# Tuning a nanobody against a Salmonella imine deaminase

The surface this nanobody covers on the Salmonella reactive intermediate/imine deaminase is mostly helical, with a few adjoining loops. Lysines, glutamates and an arginine share it with small polar residues and some hydrophobic ones. All structures and binding outcomes here are computer predictions, and none has been measured.

Target sequence: MNVIINSPDAPAAVGPYVQAVKANGFIFVSGCIPLEPETNTLCPGGIKEQTRRVMMNLQAVLNADGLKFSHIVKTTCFIRDMNEFPEFNEVYESFFNGQFPARSCIEVCRLPRDALVEIEAIVSQ

Starting nanobody: QVQLVESGGGLVQVGGSLRLSCVVSGSKFSRNPIGWYRQAPGKRREMVADIFGESTTIYAGSVKGRFTISRDNAKKTSYLQMNNVKPEDTGVYYCRLGADDPYWGQGTQVTVSS

Modelled complex:
């Protein structure tokens, strides 16, 4: 039986998905976009502001199960403009204390709500 | 073991300036983002400014152009330069070290008077 993880400190799920699912020792975290948790509205600003918001939203989901960024084994990062990768990367890496997960990062044509960044994660305890 | 001590708060007139300092003791300063947050009475603590890495800075819209965050890794110190202050800047200012499992200081009061 899979366990649903839901954090009140992350944007509520407003569609046919949950924030995360725990199964077989892994946690699969839905792609986080830079929505403000209380209003479910897009965080204003550019790539650095939106990346910070995404990482904070991901953190809230991890915290609901008592986990930290060091438990992430894989991220998949979707960004709108690869020319912004250095600014994205500097904010992203600051949430990992030298213990980086496996990562894919790709440029995409469009994300939900016209977000600049979306990140999903696979977590292991 | 890690301690954050804020200083530099006090009374300032509208349009004036203050400089806040946050001195970090412990071994984690240079690898962690550092930021300033504030809390007005009856309100939630809000981000004012953050530094990620060496040079990536983020500001709340309400302070952008008026406040400047900086860090000195050799002194393990962050500074928040507050210029052209407004009454809505009144609150307790907290230093935050780290993003994952952060450390917080005890805060320094800033009061803007007209």

Numbering runs sequentially along each chain and follows no antibody scheme. Each variant is built on, and compared with, the best design so far, called the working design. CDR1, CDR2 and CDR3 are the nanobody's binding loops.

## Ile34→Val

Q: The binder's Ile34, in CDR1, has no lasting contact with the target. What does trimming it to valine do?

A: The modelled interaction gets stronger, and Val34 enters the working design. Valine makes no lasting contact either, so the contacts don't explain the gain.

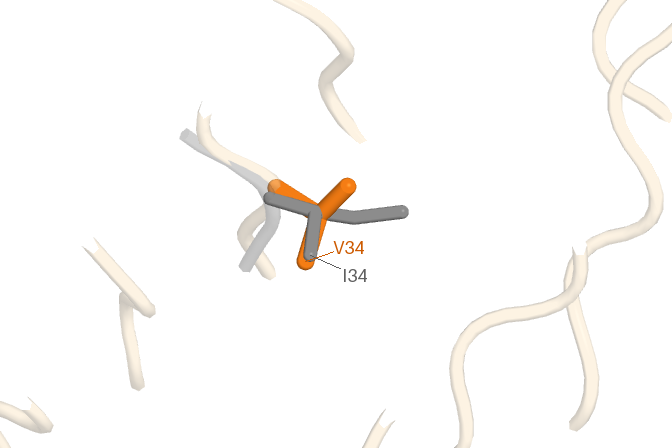
Ile34→Val, with the old side chain gray and the new one orange; target residues, blue in other close-ups, are too distant to appear. In every panel, a dashed line is a polar contact in that particular model; the text follows the consensus of the predictions, so the two can differ.

## Ile58→Tyr

Q: In CDR2, Ile58 rests against the target's Lys48, Glu49 and Arg52. How does tyrosine fare there?

A: It is predicted to weaken binding greatly. The nanobody can no longer be placed reliably, perhaps because the ring is too bulky to fit among those long side chains.

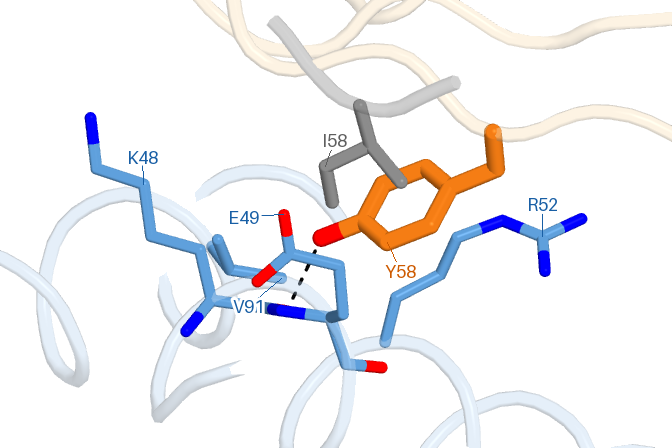
Ile58→Tyr beside target Lys48, Glu49, Arg52 and Val91.

## Pro33→Asn

Q: Pro33, in CDR1, just grazes the target's Ser94. What happens with asparagine?

A: The modelled interaction gets much weaker, even though Asn33 lies against Ser94 and hydrogen-bonds to it. That bond may be poor compensation for losing a rigid, nonpolar residue.

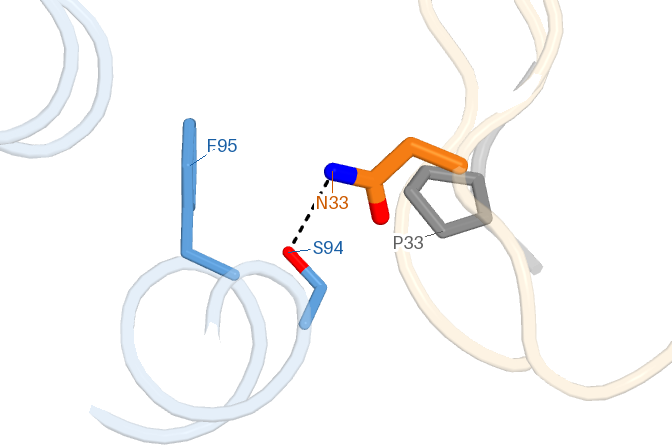
Pro33→Asn beside target Ser94 and Phe95.

## Asp50→Gln

Q: Asp50, in CDR2, forms a salt bridge with the target's Arg52. What if it becomes glutamine?

A: Predicted binding falls sharply, and no dependable bound arrangement emerges. Glutamine is longer and uncharged, so the likely cost is the salt bridge.

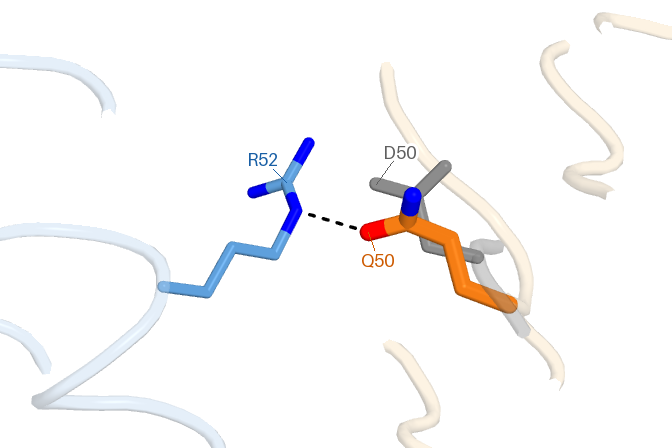
Asp50→Gln beside target Arg52.

## Gly53→Leu

Q: Gly53, in CDR2, hydrogen-bonds through its backbone to the target's Ser94. What does a leucine side chain change?

A: It is predicted to weaken binding. Leu53 loses that bond and only brushes target Glu90. The binder's Phe52 trades target Arg52 and Phe95 for Glu90, while its Glu54 comes up against Glu90's like charge. Making room for leucine probably shifts the loop.

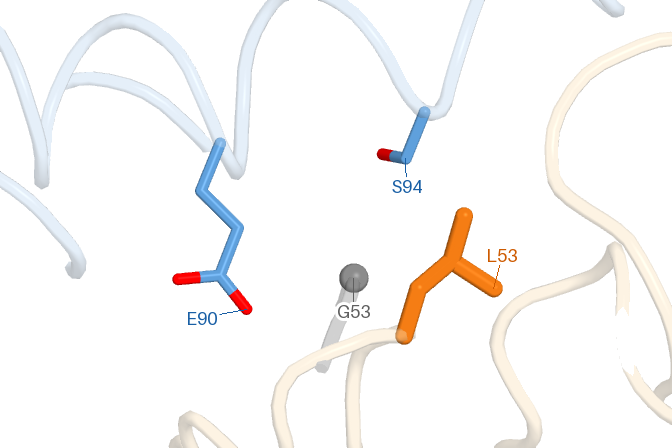
Gly53→Leu beside target Glu90 and Ser94.

## Ala99→Ile

Q: Ala99, in CDR3, touches the target's Phe95 and makes a backbone hydrogen bond to its Gln59. How does isoleucine compare?

A: The modelled interaction gets weaker. Ile99 keeps both contacts and reaches target Phe69. Elsewhere, binder Lys64 gains a salt bridge to target Glu49, and binder Arg44 loses one to target Asp9. These changes offer no clear cause.

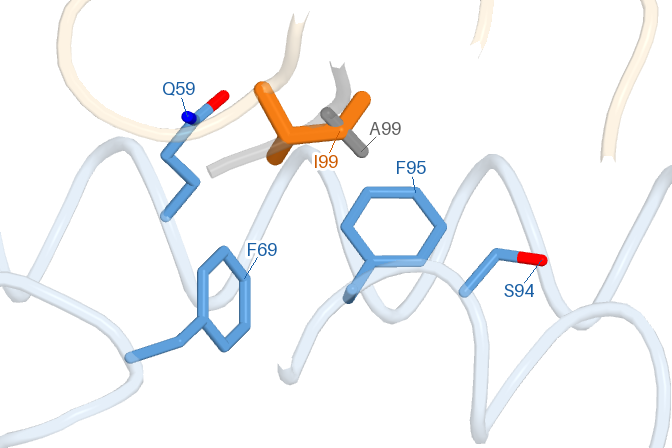
Ala99→Ile among target Gln59, Phe69, Ser94 and Phe95.

## Phe52→Val, Thr56→Tyr, Ala99→Tyr and Asp100→Asn

Q: In CDR2, Phe52 nestles among target Arg52, Val91, Ser94 and Phe95, while Thr56 touches target Lys48 and hydrogen-bonds to Glu90. In CDR3, Ala99 meets target Gln59 and Phe95, and Asp100 meets target Lys68 and Phe69. What comes of replacing all four?

A: The set is predicted to weaken binding severely, leaving the nanobody's position uncertain. Several fitted contacts are probably disturbed at once, but no single substitution can be blamed.

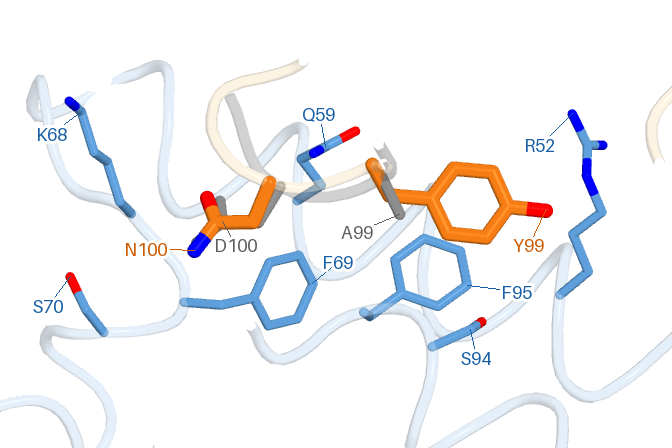
Asp100→Asn and Ala99→Tyr, with target residues including Gln59, Lys68, Phe69 and Phe95.

## Phe52→Glu

Q: The binder's Phe52 lies against the target's Arg52, Val91, Ser94 and Phe95. What does glutamate do in its place?

A: The modelled interaction gets far weaker, with no trustworthy placement. Although glutamate could in principle pair with Arg52, it removes the ring and probably puts a charge against nonpolar surface.

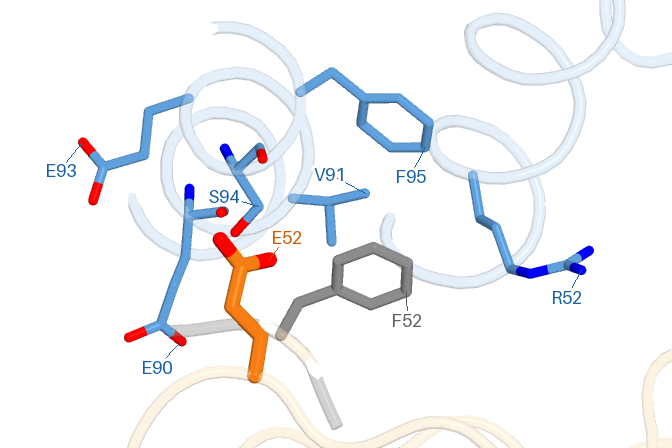
Phe52→Glu laid onto the earlier design's pose, with target residues including Arg52, Val91, Ser94 and Phe95.

## Arg31→Leu, Phe52→Tyr, Ser55→Asp and Asp100→Phe

Q: Arg31 in CDR1 has no regular target partner, and Ser55 in CDR2 skims target Glu90. Binder Phe52 spans the patch around target Val91, and binder Asp100 touches target Lys68 and bonds to Phe69's backbone. How do these four substitutions fare together?

A: Predicted binding is much weaker, and the complex is poorly defined. A new negative charge near Glu90 or the loss of Asp100's hydrogen bond could contribute, though the effects can't be separated.

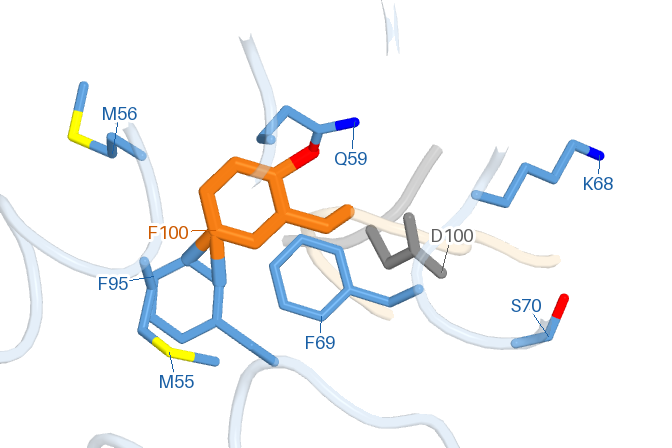
Asp100→Phe, with target residues including Gln59, Lys68, Phe69 and Ser70.

## Ala99→Ser

Q: The working design still has Ala99, next to target Gln59 and Phe95. What does adding a hydroxyl do?

A: Serine is predicted to weaken binding. It keeps both contacts, while binder Phe52 loses touch with target Phe95. A hydroxyl with no target partner may be costly to bury, but the contacts don't settle this.

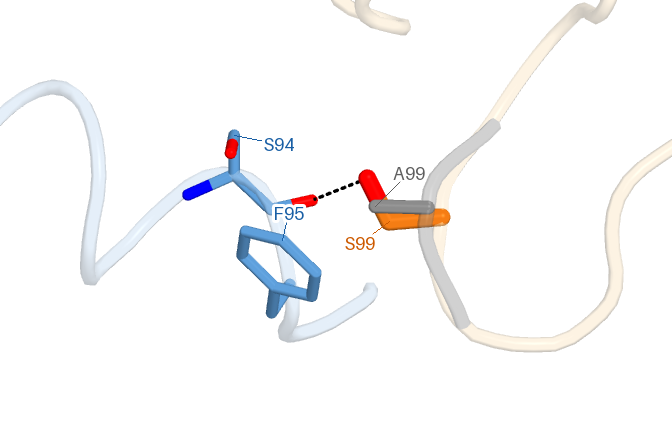
Ala99→Ser beside target Ser94 and Phe95.

## Thr56→Gln

Q: Thr56, in CDR2, sits against the target's Lys48 and Glu90, hydrogen-bonding to the latter. What happens with glutamine?

A: The modelled interaction weakens greatly, and the binder has no reliable placement. Glutamine can also form hydrogen bonds, which suggests that threonine's short, branched shape matters.

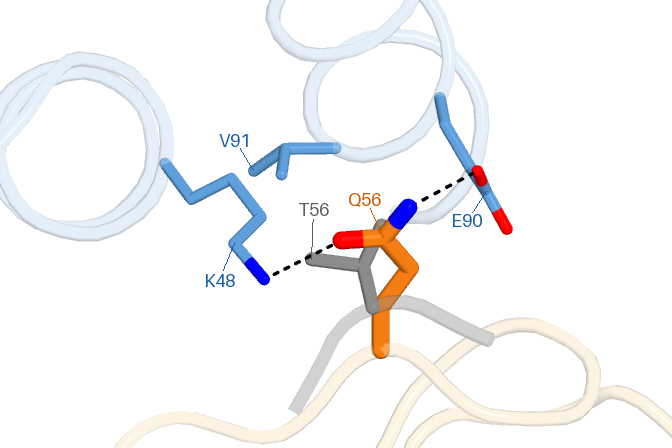
Thr56→Gln beside target Lys48, Glu90 and Val91.

## Ala99→Asn

Q: What if the binder's Ala99, with its contacts to target Gln59 and Phe95, becomes asparagine?

A: Predicted binding is about the same, so alanine stays. Asn99 keeps those contacts and hydrogen-bonds to the side chain and backbone of target Ser94, while binder Phe52 loses target Arg52 and Phe95. The gains and losses may cancel.

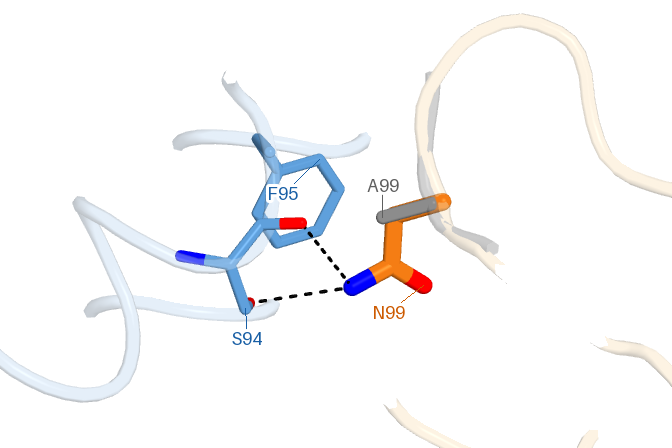
Ala99→Asn beside target Ser94 and Phe95.

## Asn32→Leu, Pro33→Ile, Glu54→Ser and Ile58→Val

Q: In CDR1, Asn32 and Pro33 lightly touch target Asn97 and Ser94, respectively. In CDR2, Glu54's backbone bonds to target Glu90, and Ile58 leans on target Lys48, Glu49 and Arg52. What does changing all four do?

A: The modelled interaction gets stronger, and all four join the working design. Leu32 settles against Asn97, Ile33 covers target Ser94 and Phe95, Ser54 adds a side-chain hydrogen bond to Glu90, and Val58 keeps isoleucine's partners.

The binder's Lys64, Ala99 and Asp100 also gain contacts with target Glu49, Phe69 and Ser70, respectively, while its Tyr37 and Arg44 lose their links to target Arg52 and Asp9. Closer CDR1 packing and less negative charge near Glu90 are plausible reasons, but the credit belongs to the group.

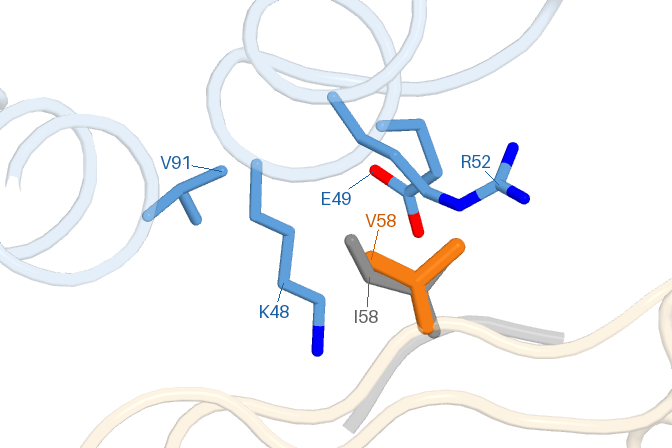
Ile58→Val beside target Lys48, Glu49, Arg52 and Val91.

## Asp101→Tyr

Q: Asp101, in CDR3, lies against the target's Lys68 and forms a salt bridge with it. How does tyrosine compare?

A: It is predicted to weaken binding. Tyr101 still touches Lys68, and binder Tyr37 regains its hydrogen bond to target Arg52, but that apparently doesn't make up for the lost charge pair.

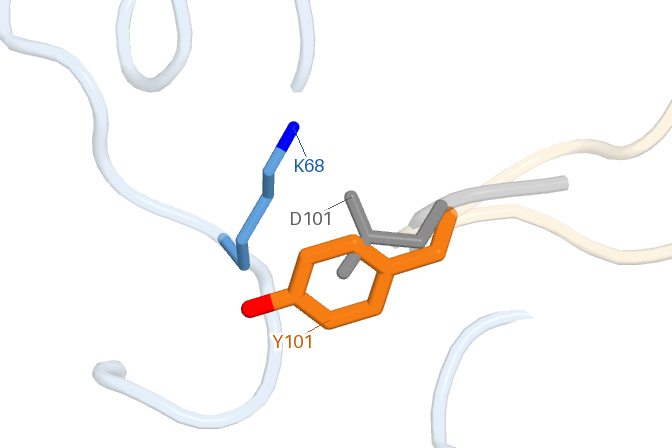
Asp101→Tyr beside target Lys68.

## Val58→Thr

Q: The binder's Val58 contacts target Lys48, Glu49 and Arg52. What follows from threonine, which swaps one methyl for a hydroxyl?

A: The modelled interaction gets much weaker. Thr58 keeps Lys48 and Glu49 but loses Arg52. Since the shapes are so similar, this spot probably needs a nonpolar group against the carbon stems of those charged residues.

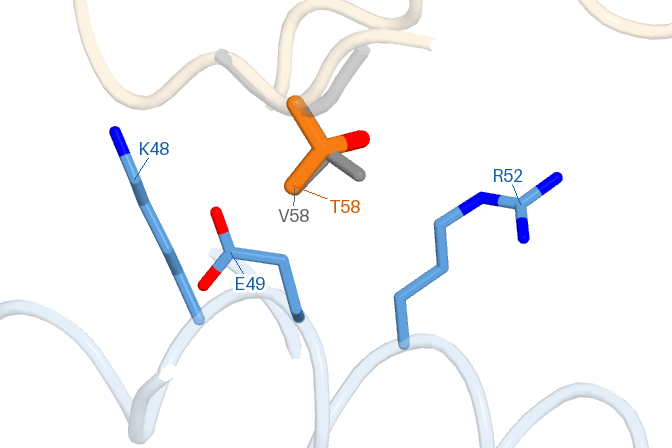
Val58→Thr beside target Lys48, Glu49 and Arg52.

## Thr57→Ala

Q: Thr57, in CDR2, hydrogen-bonds to the target's Lys48 through its backbone. What does shortening it to alanine do?

A: The substitution is predicted to strengthen binding and is carried forward. The backbone bond remains. Binder Arg31 now touches target Glu93, binder Phe52 reaches target Glu90, and the backbone of binder Ile33 bonds to that of target Ser94, while binder Gly53 loses its Ser94 bond. The smaller side chain may let the loops settle differently.

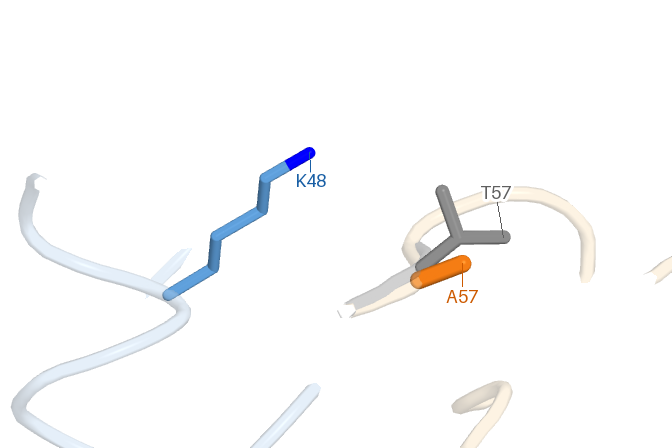
Thr57→Ala beside target Lys48.

## Leu32→Glu, Ser54→Val, Asp100→Asn and Asp101→Glu

Q: Binder Leu32 rests on target Asn97, and Ser54's backbone bonds to target Glu90. In CDR3, Asp100 contacts target Lys68, Phe69 and Ser70, and Asp101 pairs with that lysine. What is the effect of substituting all four?

A: Predicted binding drops steeply. Glu32 loses Asn97, whereas Val54 keeps the backbone bond and Glu101 the salt bridge. Asn100 exchanges its bond to Ser70 for one to target Asn63. The contacts gained with Ala57 vanish, though binder Tyr37 and Gly53 recover their hydrogen bonds. Loosened CDR1 contact may contribute, but no substitution is tested alone.

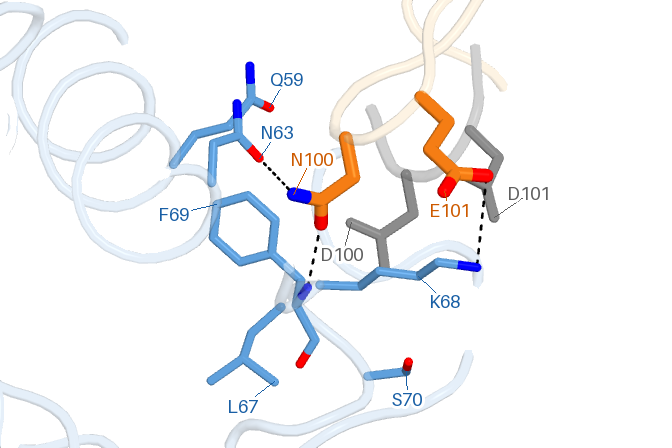
Asp100→Asn and Asp101→Glu, with target residues including Asn63, Lys68, Phe69 and Ser70.

## Ile33→Val

Q: Ile33, in CDR1, lies across target Ser94 and Phe95 and bonds to the serine backbone to backbone. What happens with one carbon fewer?

A: The modelled interaction gets weaker. Val33 holds on to Ser94 but no longer reaches Phe95, and binder Arg31 stops resting against target Glu93. Isoleucine's extra length seems to matter.

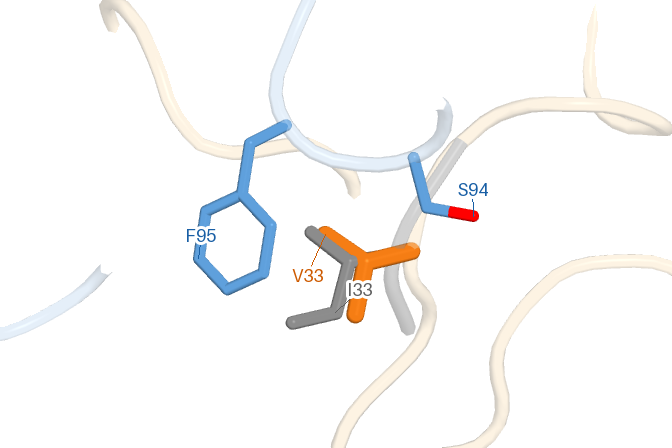
Ile33→Val beside target Ser94 and Phe95.

## Asp50→Phe

Q: The binder's Asp50 both touches target Arg52 and pairs with its charge. How does phenylalanine fare?

A: It is predicted to weaken binding drastically, and no convincing complex emerges. Aromatic rings can stack on arginine, but together with the glutamine result, this points to a need for a compact, negative side chain.

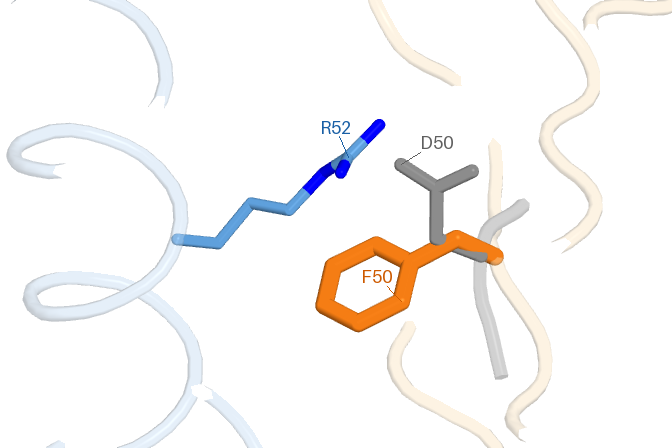
Asp50→Phe beside target Arg52.

## The final design

The best design overall is the one completed by Thr57→Ala. It also carries Asn32→Leu, Pro33→Ile, Ile34→Val, Glu54→Ser and Ile58→Val. Its predicted binding is far stronger than the starting nanobody's, and its interface is modelled with confidence.

Final sequence: QVQLVESGGGLVQVGGSLRLSCVVSGSKFSRLIVGWYRQAPGKRREMVADIFGSSTAVYAGSVKGRFTISRDNAKKTSYLQMNNVKPEDTGVYYCRLGADDPYWGQGTQVTVSS

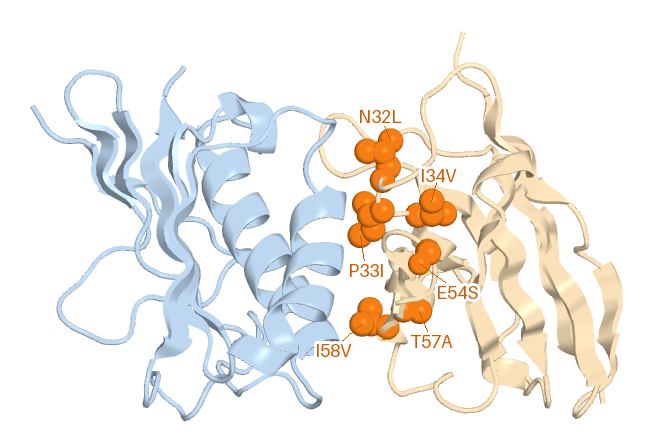
The whole final complex, with the target pale blue, the binder pale orange and the side chains that differ from the start as orange spheres.

## What this target wants from a binder

The predictions favor a close fit around the target's Arg52, supplied largely by CDR2: aspartate at binder position 50 for the salt bridge, phenylalanine at 52 to reach across to target Val91 and Ser94, and valine or isoleucine at 58. Near target Glu90, they favor glycine at binder position 53 and threonine at 56. Serine at 54 is supported only as part of a group.

In CDR1, the predictions favor isoleucine at 33, nonpolar and long enough to reach target Phe95. Leucine at 32 accompanies it, though its own contribution is untested. In CDR3, they favor alanine or asparagine at 99 and aspartate at 101, facing target Lys68. Binder Asp100 bonds to the target's backbone and looks worth keeping, although it is only ever replaced alongside other residues. Smaller side chains at binder positions 34 and 57 also help, apparently indirectly.

The changes to avoid, on these predictions, are removing the binder's negative charge at 50 or 101, placing one at 52, adding bulk at 53, 56 or 58, and making 33 or 58 polar. An extra contact is not enough to justify a substitution: Asn33 and Ile99 each gain contact with the target, and both weaken the modelled interaction.